# Editing a minibinder against TPD1 protein homolog 1-like

The target was TPD1 protein homolog 1-like from land plants, possibly a single domain of it: MDGSHGIPQFVVQIVNTCLAGCAPSEIHLSCGLFASAPLVNPTLFRRIRYDDCLVNNGKPIRYGDIIRFQYANSFMYPLKLKSAKFC

The starting design was a 68-residue minibinder: GIYISLRAPEGNEVGLLAVQSPSDEISEEAAEAILERALARVRPRPGESPEERFDRVVRAFREELARQ

Predicted complex (target, then binder):
């Protein structure tokens, strides 16, 4: 093998780092035209409309919980907080 | 590796960290272990804001990544 020939893959980990016991829910990230083949598990991460990706199917992420998935695309998507429900 | 910081709109200080790493640099299992070690290194400090703690978690993650 003379190097990597596959489509790049990226491991994504989303974690609540706050110790206050507050668990954000309904977390939406700005994700552009996010796409992955194969599809990411939709209960963990999915694009519901342009530039709007839902994390953990809207369920809260408690302190210490990690939402982990891998996606495949030719480049890494910038992910930014769009909205969430805070305590 | 690459990371993405997540902050609540309007200055909410809840620490959501999103980390992205190319899988050909770090396996999924290794990435998880690195993050867990980084979180274990960061303890609350007196007077520390959630933003300061978030930044410390990011630094700890980068340091653990560099030890690979």
């Amino acid at each position: 093998m003379d190097g990597s020939h596959g489509i790049p893959q990226f491991v994504v980990q989303i974690v609540n780092t706050c110790l206050a016991g507050c668990a954000p829910s309904e977390i939406h990230l700005s994700c552009g035209l996010f796409a992955s083949a194969p599809l990411v598990n939709p209960t963990l991460f999915r694009r519901i409309r342009y530039d709007d990706c839902l994390v953990n199917n809207g369920k809260p992420i408690r302190y210490g919980d990690i939402i982990r998935f891998q996606y495949a695309n030719s480049f890494m998507y910038p992910l930014k907080l769009k909205s969430a429900k805070f305590c | 590796g690459i990371y993405i910081s997540l902050r609540a709109p309007e200055g909410n200080e809840v620490g959501l960290l999103a980390v992205q790493s190319p899988s050909d640099e770090i396996s999924e299992e290794a990435a998880e272990a690195i993050l867990e070690r980084a979180l274990a290194r960061v303890r609350p400090r007196p007077g520390e804001s959630p933003e300061e703690r978030f930044d410390r978690v990011v630094r700890a993650f980068r340091e653990e990544l560099a030890r690979q």

Nothing was measured in the lab: structures and outcomes alike were computed.

The site centred on a target strand. Binder residues 15 to 23 ran alongside it, pairing backbone to backbone with target Gln9, Val11, Gln13, Val15 and Thr17. The binder's first helix lay over target Val11, Gln13, Ile66 and Arg68, and its second reached the target loop at Thr17 and Leu19. Each candidate was made from the best design so far, the parent.

## Leucine 16 to methionine

What this edit did, in the prediction, was reduce binding. Leu16, on the binder's strand, had rested against target Pro24 and Ile27, and with methionine no reliable complex emerged. A branched side chain may suit that hydrophobic patch better than a long, flexible one.

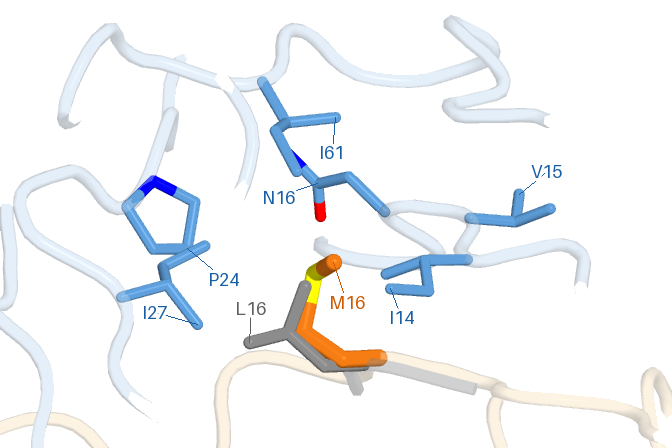
Leucine 16 to methionine, old side chain gray and new orange, with target residues including Pro24 and Ile27 in blue. Throughout, dashed lines are the polar contacts of just the one model drawn; the text follows the consensus of the predictions, so the two can differ.

## Leucine 16 to tyrosine

With tyrosine here, binding was expected to fall. The binder could not be placed with confidence, but a large ring with a polar tip plausibly fitted poorly where leucine had met target Pro24 and Ile27.

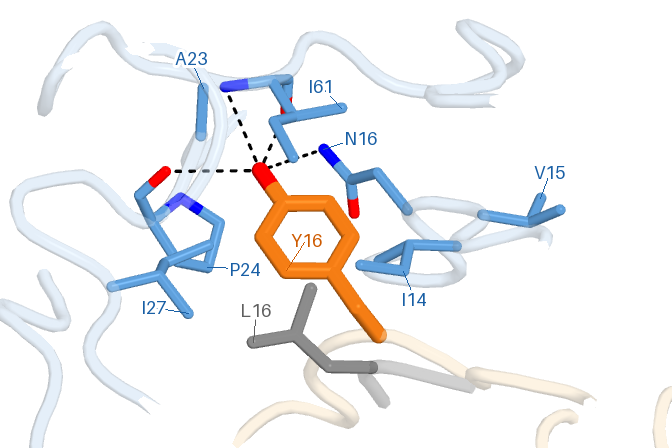
Leucine 16 to tyrosine, near target Asn16, Pro24 and Ile27.

## Isoleucine 26 to leucine and leucine 35 to phenylalanine

This pair compromised predicted affinity. Binder Ile26, in a loop, had only grazed target Val11, whereas Leu35, on the first helix, had sat against target Gln13, Val15 and Ile66. Crowding by phenylalanine was a reasonable suspicion, but the new pose was uncertain and neither edit was tried alone.

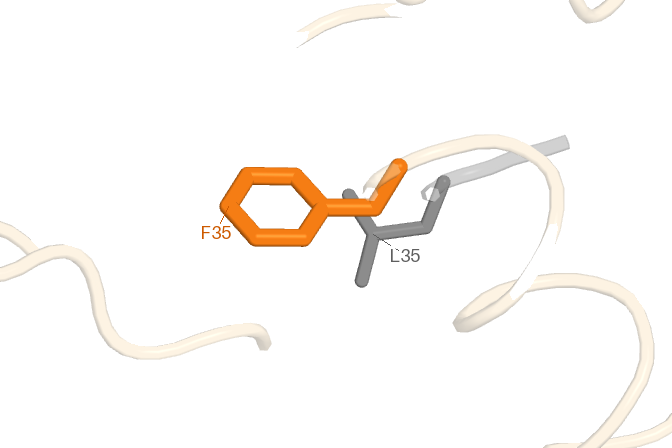
Leucine 35 to phenylalanine, with the old binder laid onto the new pose and no target residue near enough to draw.

## Glutamine 20 to threonine

Modelled binding with threonine was likely worse than the parent's. From the binder's strand, Gln20 had touched target Val12, Met76 and Leu79 while hydrogen bonding to Tyr71 and the backbone of Tyr77. No dependable pose remained, and threonine was probably too short to reach those partners.

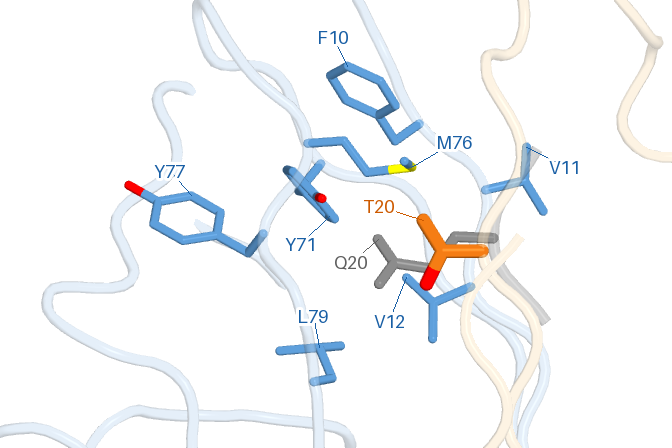
Glutamine 20 to threonine, among target Val12, Tyr71, Met76 and Tyr77.

## Isoleucine 4 to valine and arginine 53 to tyrosine

The computed effect of these edits was to weaken binding. Binder Ile4, in a loop, had no lasting target contact, but Arg53, on the second helix, had hydrogen bonded to the backbone of target Thr17 and leaned on Leu19. Losing that grip could explain the result, though the paired edits and an unsettled pose left this unproven.

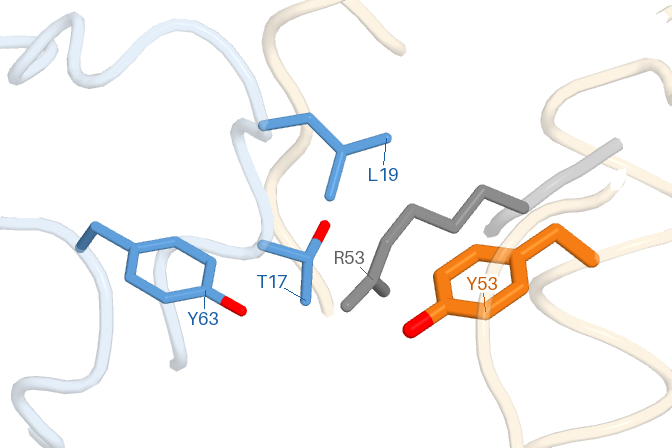
Arginine 53 to tyrosine, beside target Thr17, Leu19 and Tyr63.

## Leucine 39 to histidine

For histidine at 39, the model expected binding to drop. Binder Leu39, on the first helix, had merely brushed target Val15, so its contacts explained little, and the candidate had no trustworthy pose. A polar ring may have disturbed the binder's own packing.

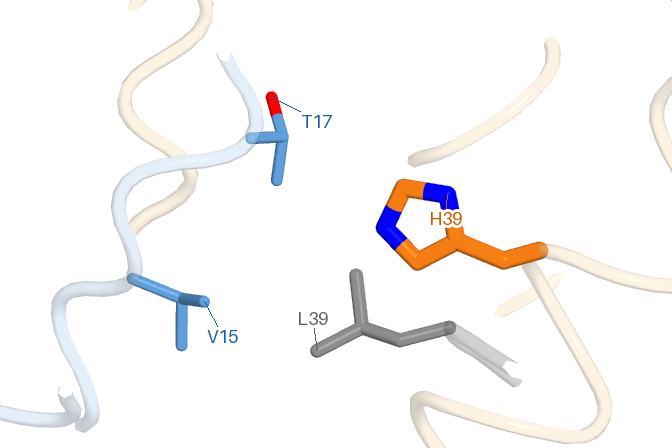
Leucine 39 to histidine, near target Val15 and Thr17.

## Glutamine 20 to alanine and serine 21 to phenylalanine

Together these edits cost predicted affinity, and left the binder's position in doubt. Alanine could not supply glutamine's hydrogen bonds to target Tyr71 and Tyr77. Binder Ser21 had paired with target Val11 through its backbone, which phenylalanine could do in principle, so that edit's share was unclear.

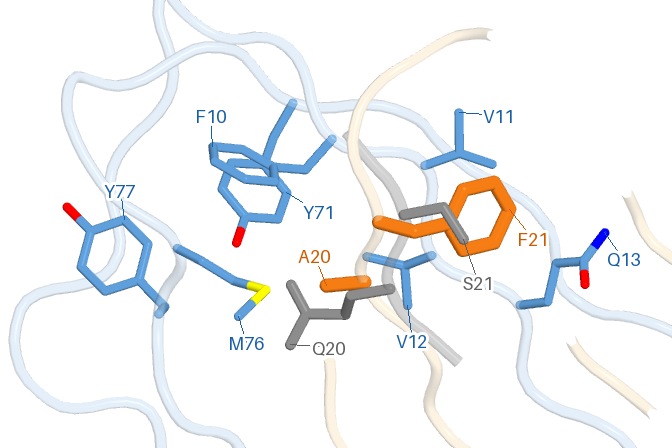
Glutamine 20 to alanine and serine 21 to phenylalanine, with target Val11, Val12, Tyr71 and Tyr77.

## Glutamate 36 to arginine

Predicted binding with arginine was likely better than the parent's. Glutamate, on the binder's first helix, had scarcely reached target Ile66. Arginine lay against it and hydrogen bonded to the backbone of target Gly64. Its length and hydrogen-bond donors apparently outweighed having a positive charge close to target Arg68. This candidate replaced the starting design as parent.

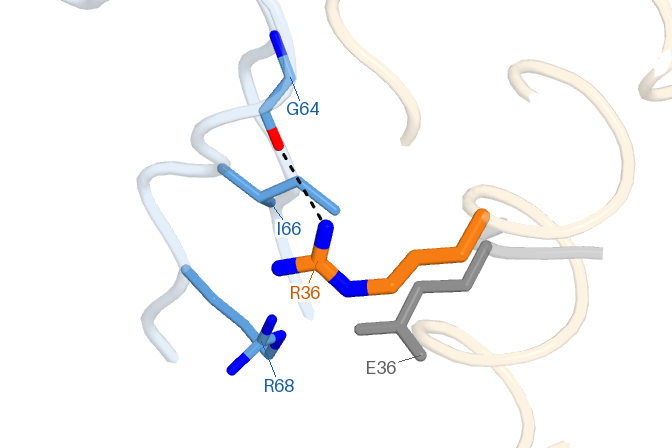
Glutamate 36 to arginine, with target Gly64, Ile66 and Arg68.

## Leucine 16 to tyrosine and arginine 53 to phenylalanine

What this pair did was cut predicted binding sharply. In the parent, binder Leu16 had contacted target Asn16, Pro24, Ile27 and Phe86, while binder Arg53 had hydrogen bonded to target Tyr63 and the Thr17 backbone. No convincing complex formed. Tyrosine 16 had already fared poorly alone, and phenylalanine's inability to make arginine's bonds may have added to the damage.

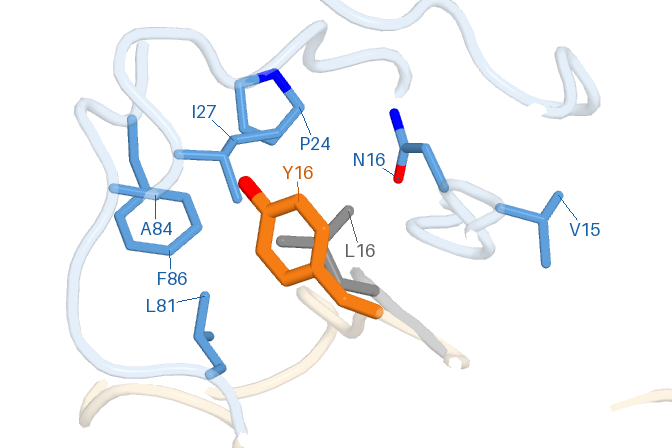
Leucine 16 to tyrosine, among target Asn16, Pro24, Ile27 and Phe86.

## Glutamate 13 to phenylalanine and glutamate 28 to alanine

With these two edits, binding was expected to rise. Binder position 13, in a loop, had no persistent target contact before or after. On the first helix, Ala28 kept glutamate's packing against target Val11 and Arg68 but gave up a hydrogen bond to Gln70. The contacts did not explain the gain, and neither edit could be credited alone. Both were carried forward.

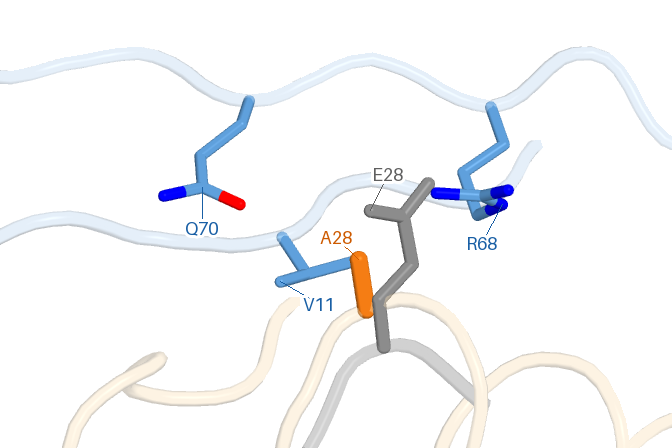
Glutamate 28 to alanine, facing target Val11, Arg68 and Gln70.

## Glutamine 20 to tryptophan

Tryptophan severely compromised modelled affinity. Binder Gln20 had still been tucked against target Val12 and Met76, bonded to Tyr71 and the Tyr77 backbone, and its replacement yielded no credible pose. Since smaller residues had also fared worse, the site seemed to need glutamine's particular reach and amide.

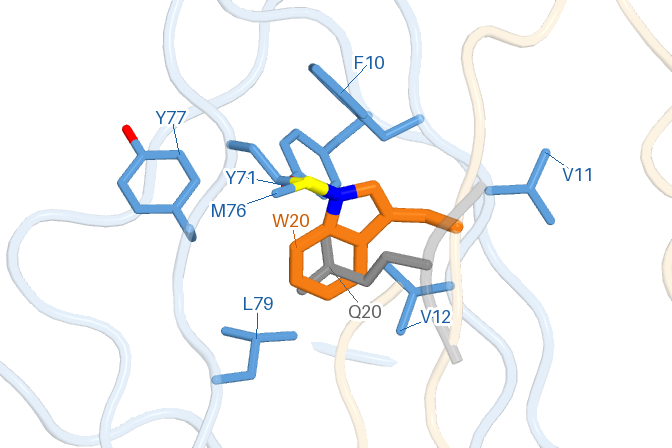
Glutamine 20 to tryptophan, among target Val12, Tyr71, Met76 and Tyr77.

## Glycine 15 to asparagine

Computed binding with asparagine was likely far worse than the parent's. Yet this binder loop residue kept its backbone hydrogen bonds to target Thr17, and binder Ala28 gained one to target Arg68, so the contacts gave no reason. Glycine may have allowed a backbone shape, just before the strand, that was costlier for asparagine.

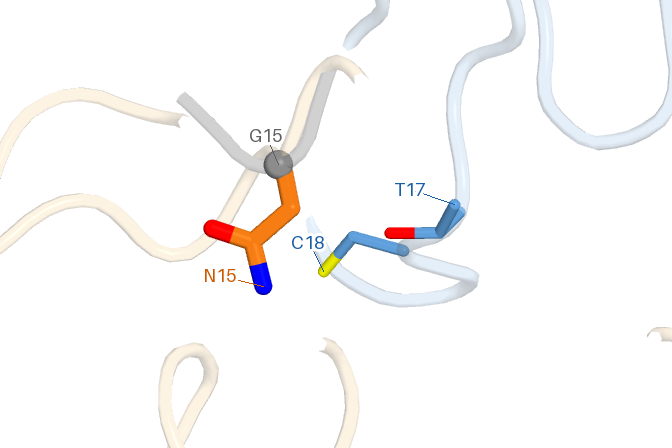
Glycine 15 to asparagine, beside target Thr17 and Cys18.

## Valine 19 to tyrosine

In essence, this edit lowered predicted binding. The binder strand's backbone bond to target Gln13 survived, while elsewhere binder Leu6 lost contact with target Leu81. Valine favors strands, and exchanging it for a bulky ring may have shifted the binder's packing.

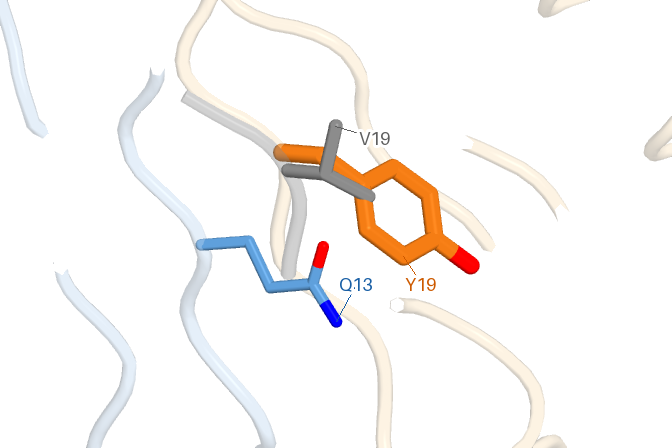
Valine 19 to tyrosine, with target Gln13.

## Alanine 31 to isoleucine

For isoleucine at 31, the model expected binding to strengthen. Alanine, on the binder's first helix, had offered target Gln13 a backbone hydrogen bond. Isoleucine packed against Gln13 instead, and the backbone of binder Ala28 took up the bonding. Binder Leu39 also reached target Thr17, although binder Leu35 left target Val15. The larger hydrophobic side chain probably filled spare room between helix and target. This became the parent.

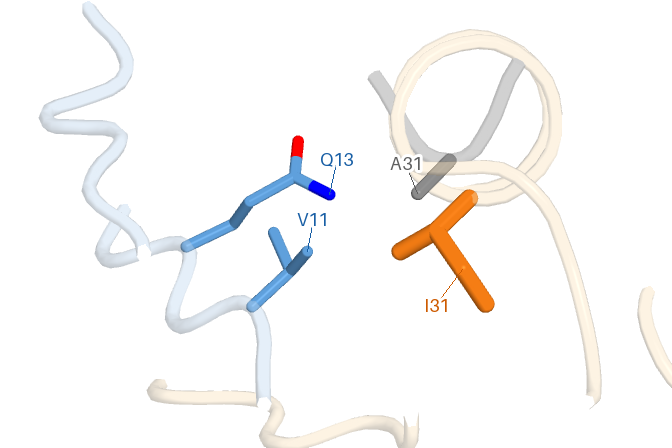
Alanine 31 to isoleucine, near target Val11 and Gln13.

## Leucine 17 to threonine and alanine 28 to glutamate

These edits greatly impaired predicted affinity, leaving no well-defined complex. Binder Leu17 had both paired with target Val15 and packed against it, a job less suited to small, polar threonine. Binder Ala28 had touched target Val11 and Arg68, its backbone bonded to Gln13 and Arg68. Earlier parents had docked with glutamate at 28, which cast suspicion on threonine without isolating it.

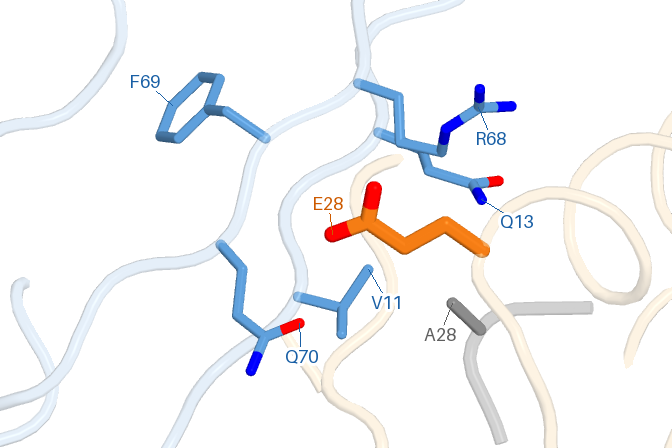
Alanine 28 to glutamate, facing target Val11, Gln13, Arg68 and Gln70.

## Glycine 15 to asparagine, on the Ile31 parent

Modelled binding with asparagine was again likely worse than the parent's, though less drastically. Binder Asn15 kept the backbone bonds to target Thr17 and added contact with Cys18, so the contacts once more left the loss unexplained.

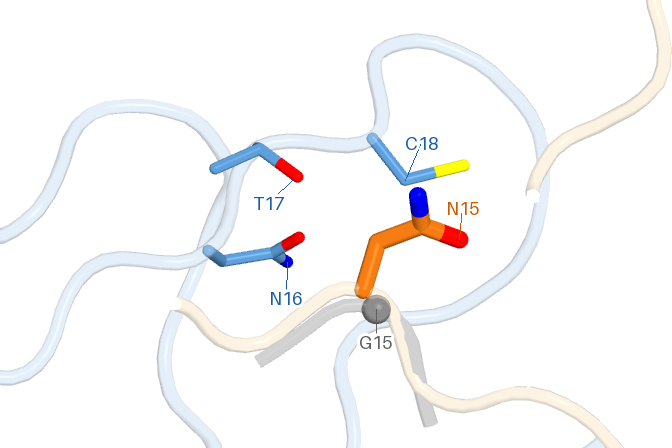
Glycine 15 to asparagine, beside target Asn16, Thr17 and Cys18.

## The best design and what the target wants

The best design carried Phe13, Ala28, Ile31 and Arg36, and was predicted to bind far better than the start: GIYISLRAPEGNFVGLLAVQSPSDEISAEAIEAILRRALARVRPRPGESPEERFDRVVRAFREELARQ

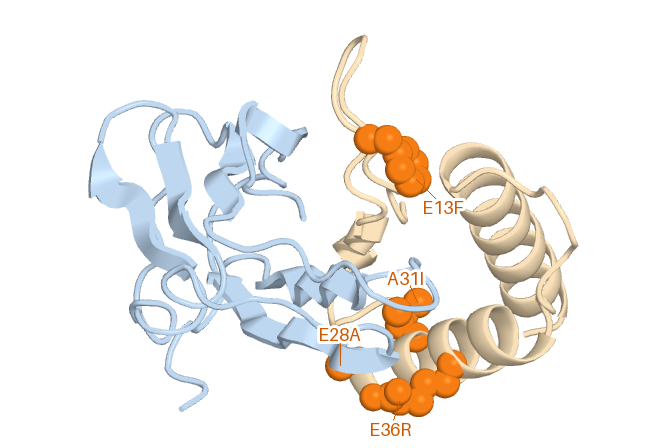
The whole final complex, target pale blue and binder pale orange, with side chains that differ from the start as orange spheres.

The predictions favored a binder strand paired along target residues 9 to 17, with glycine at binder position 15 and valine at 19. They preferred leucine at 16 against target Pro24 and Ile27, and glutamine at 20 bonding to target Tyr71 and Tyr77. Binder Leu17, Leu35 and Arg53 also seemed worth keeping, though each was changed only alongside another edit.

The predicted gains traceable to single edits lay on the first helix: hydrophobic isoleucine at 31 against target Gln13, and a long hydrogen-bond donor, arginine, at 36 reaching target Gly64 and Ile66. Binder Phe13 and Ala28 were favored as a pair. The predictions argued against asparagine at 15, methionine or tyrosine at 16, tyrosine at 19, shorter or bulkier residues at 20, and histidine at 39.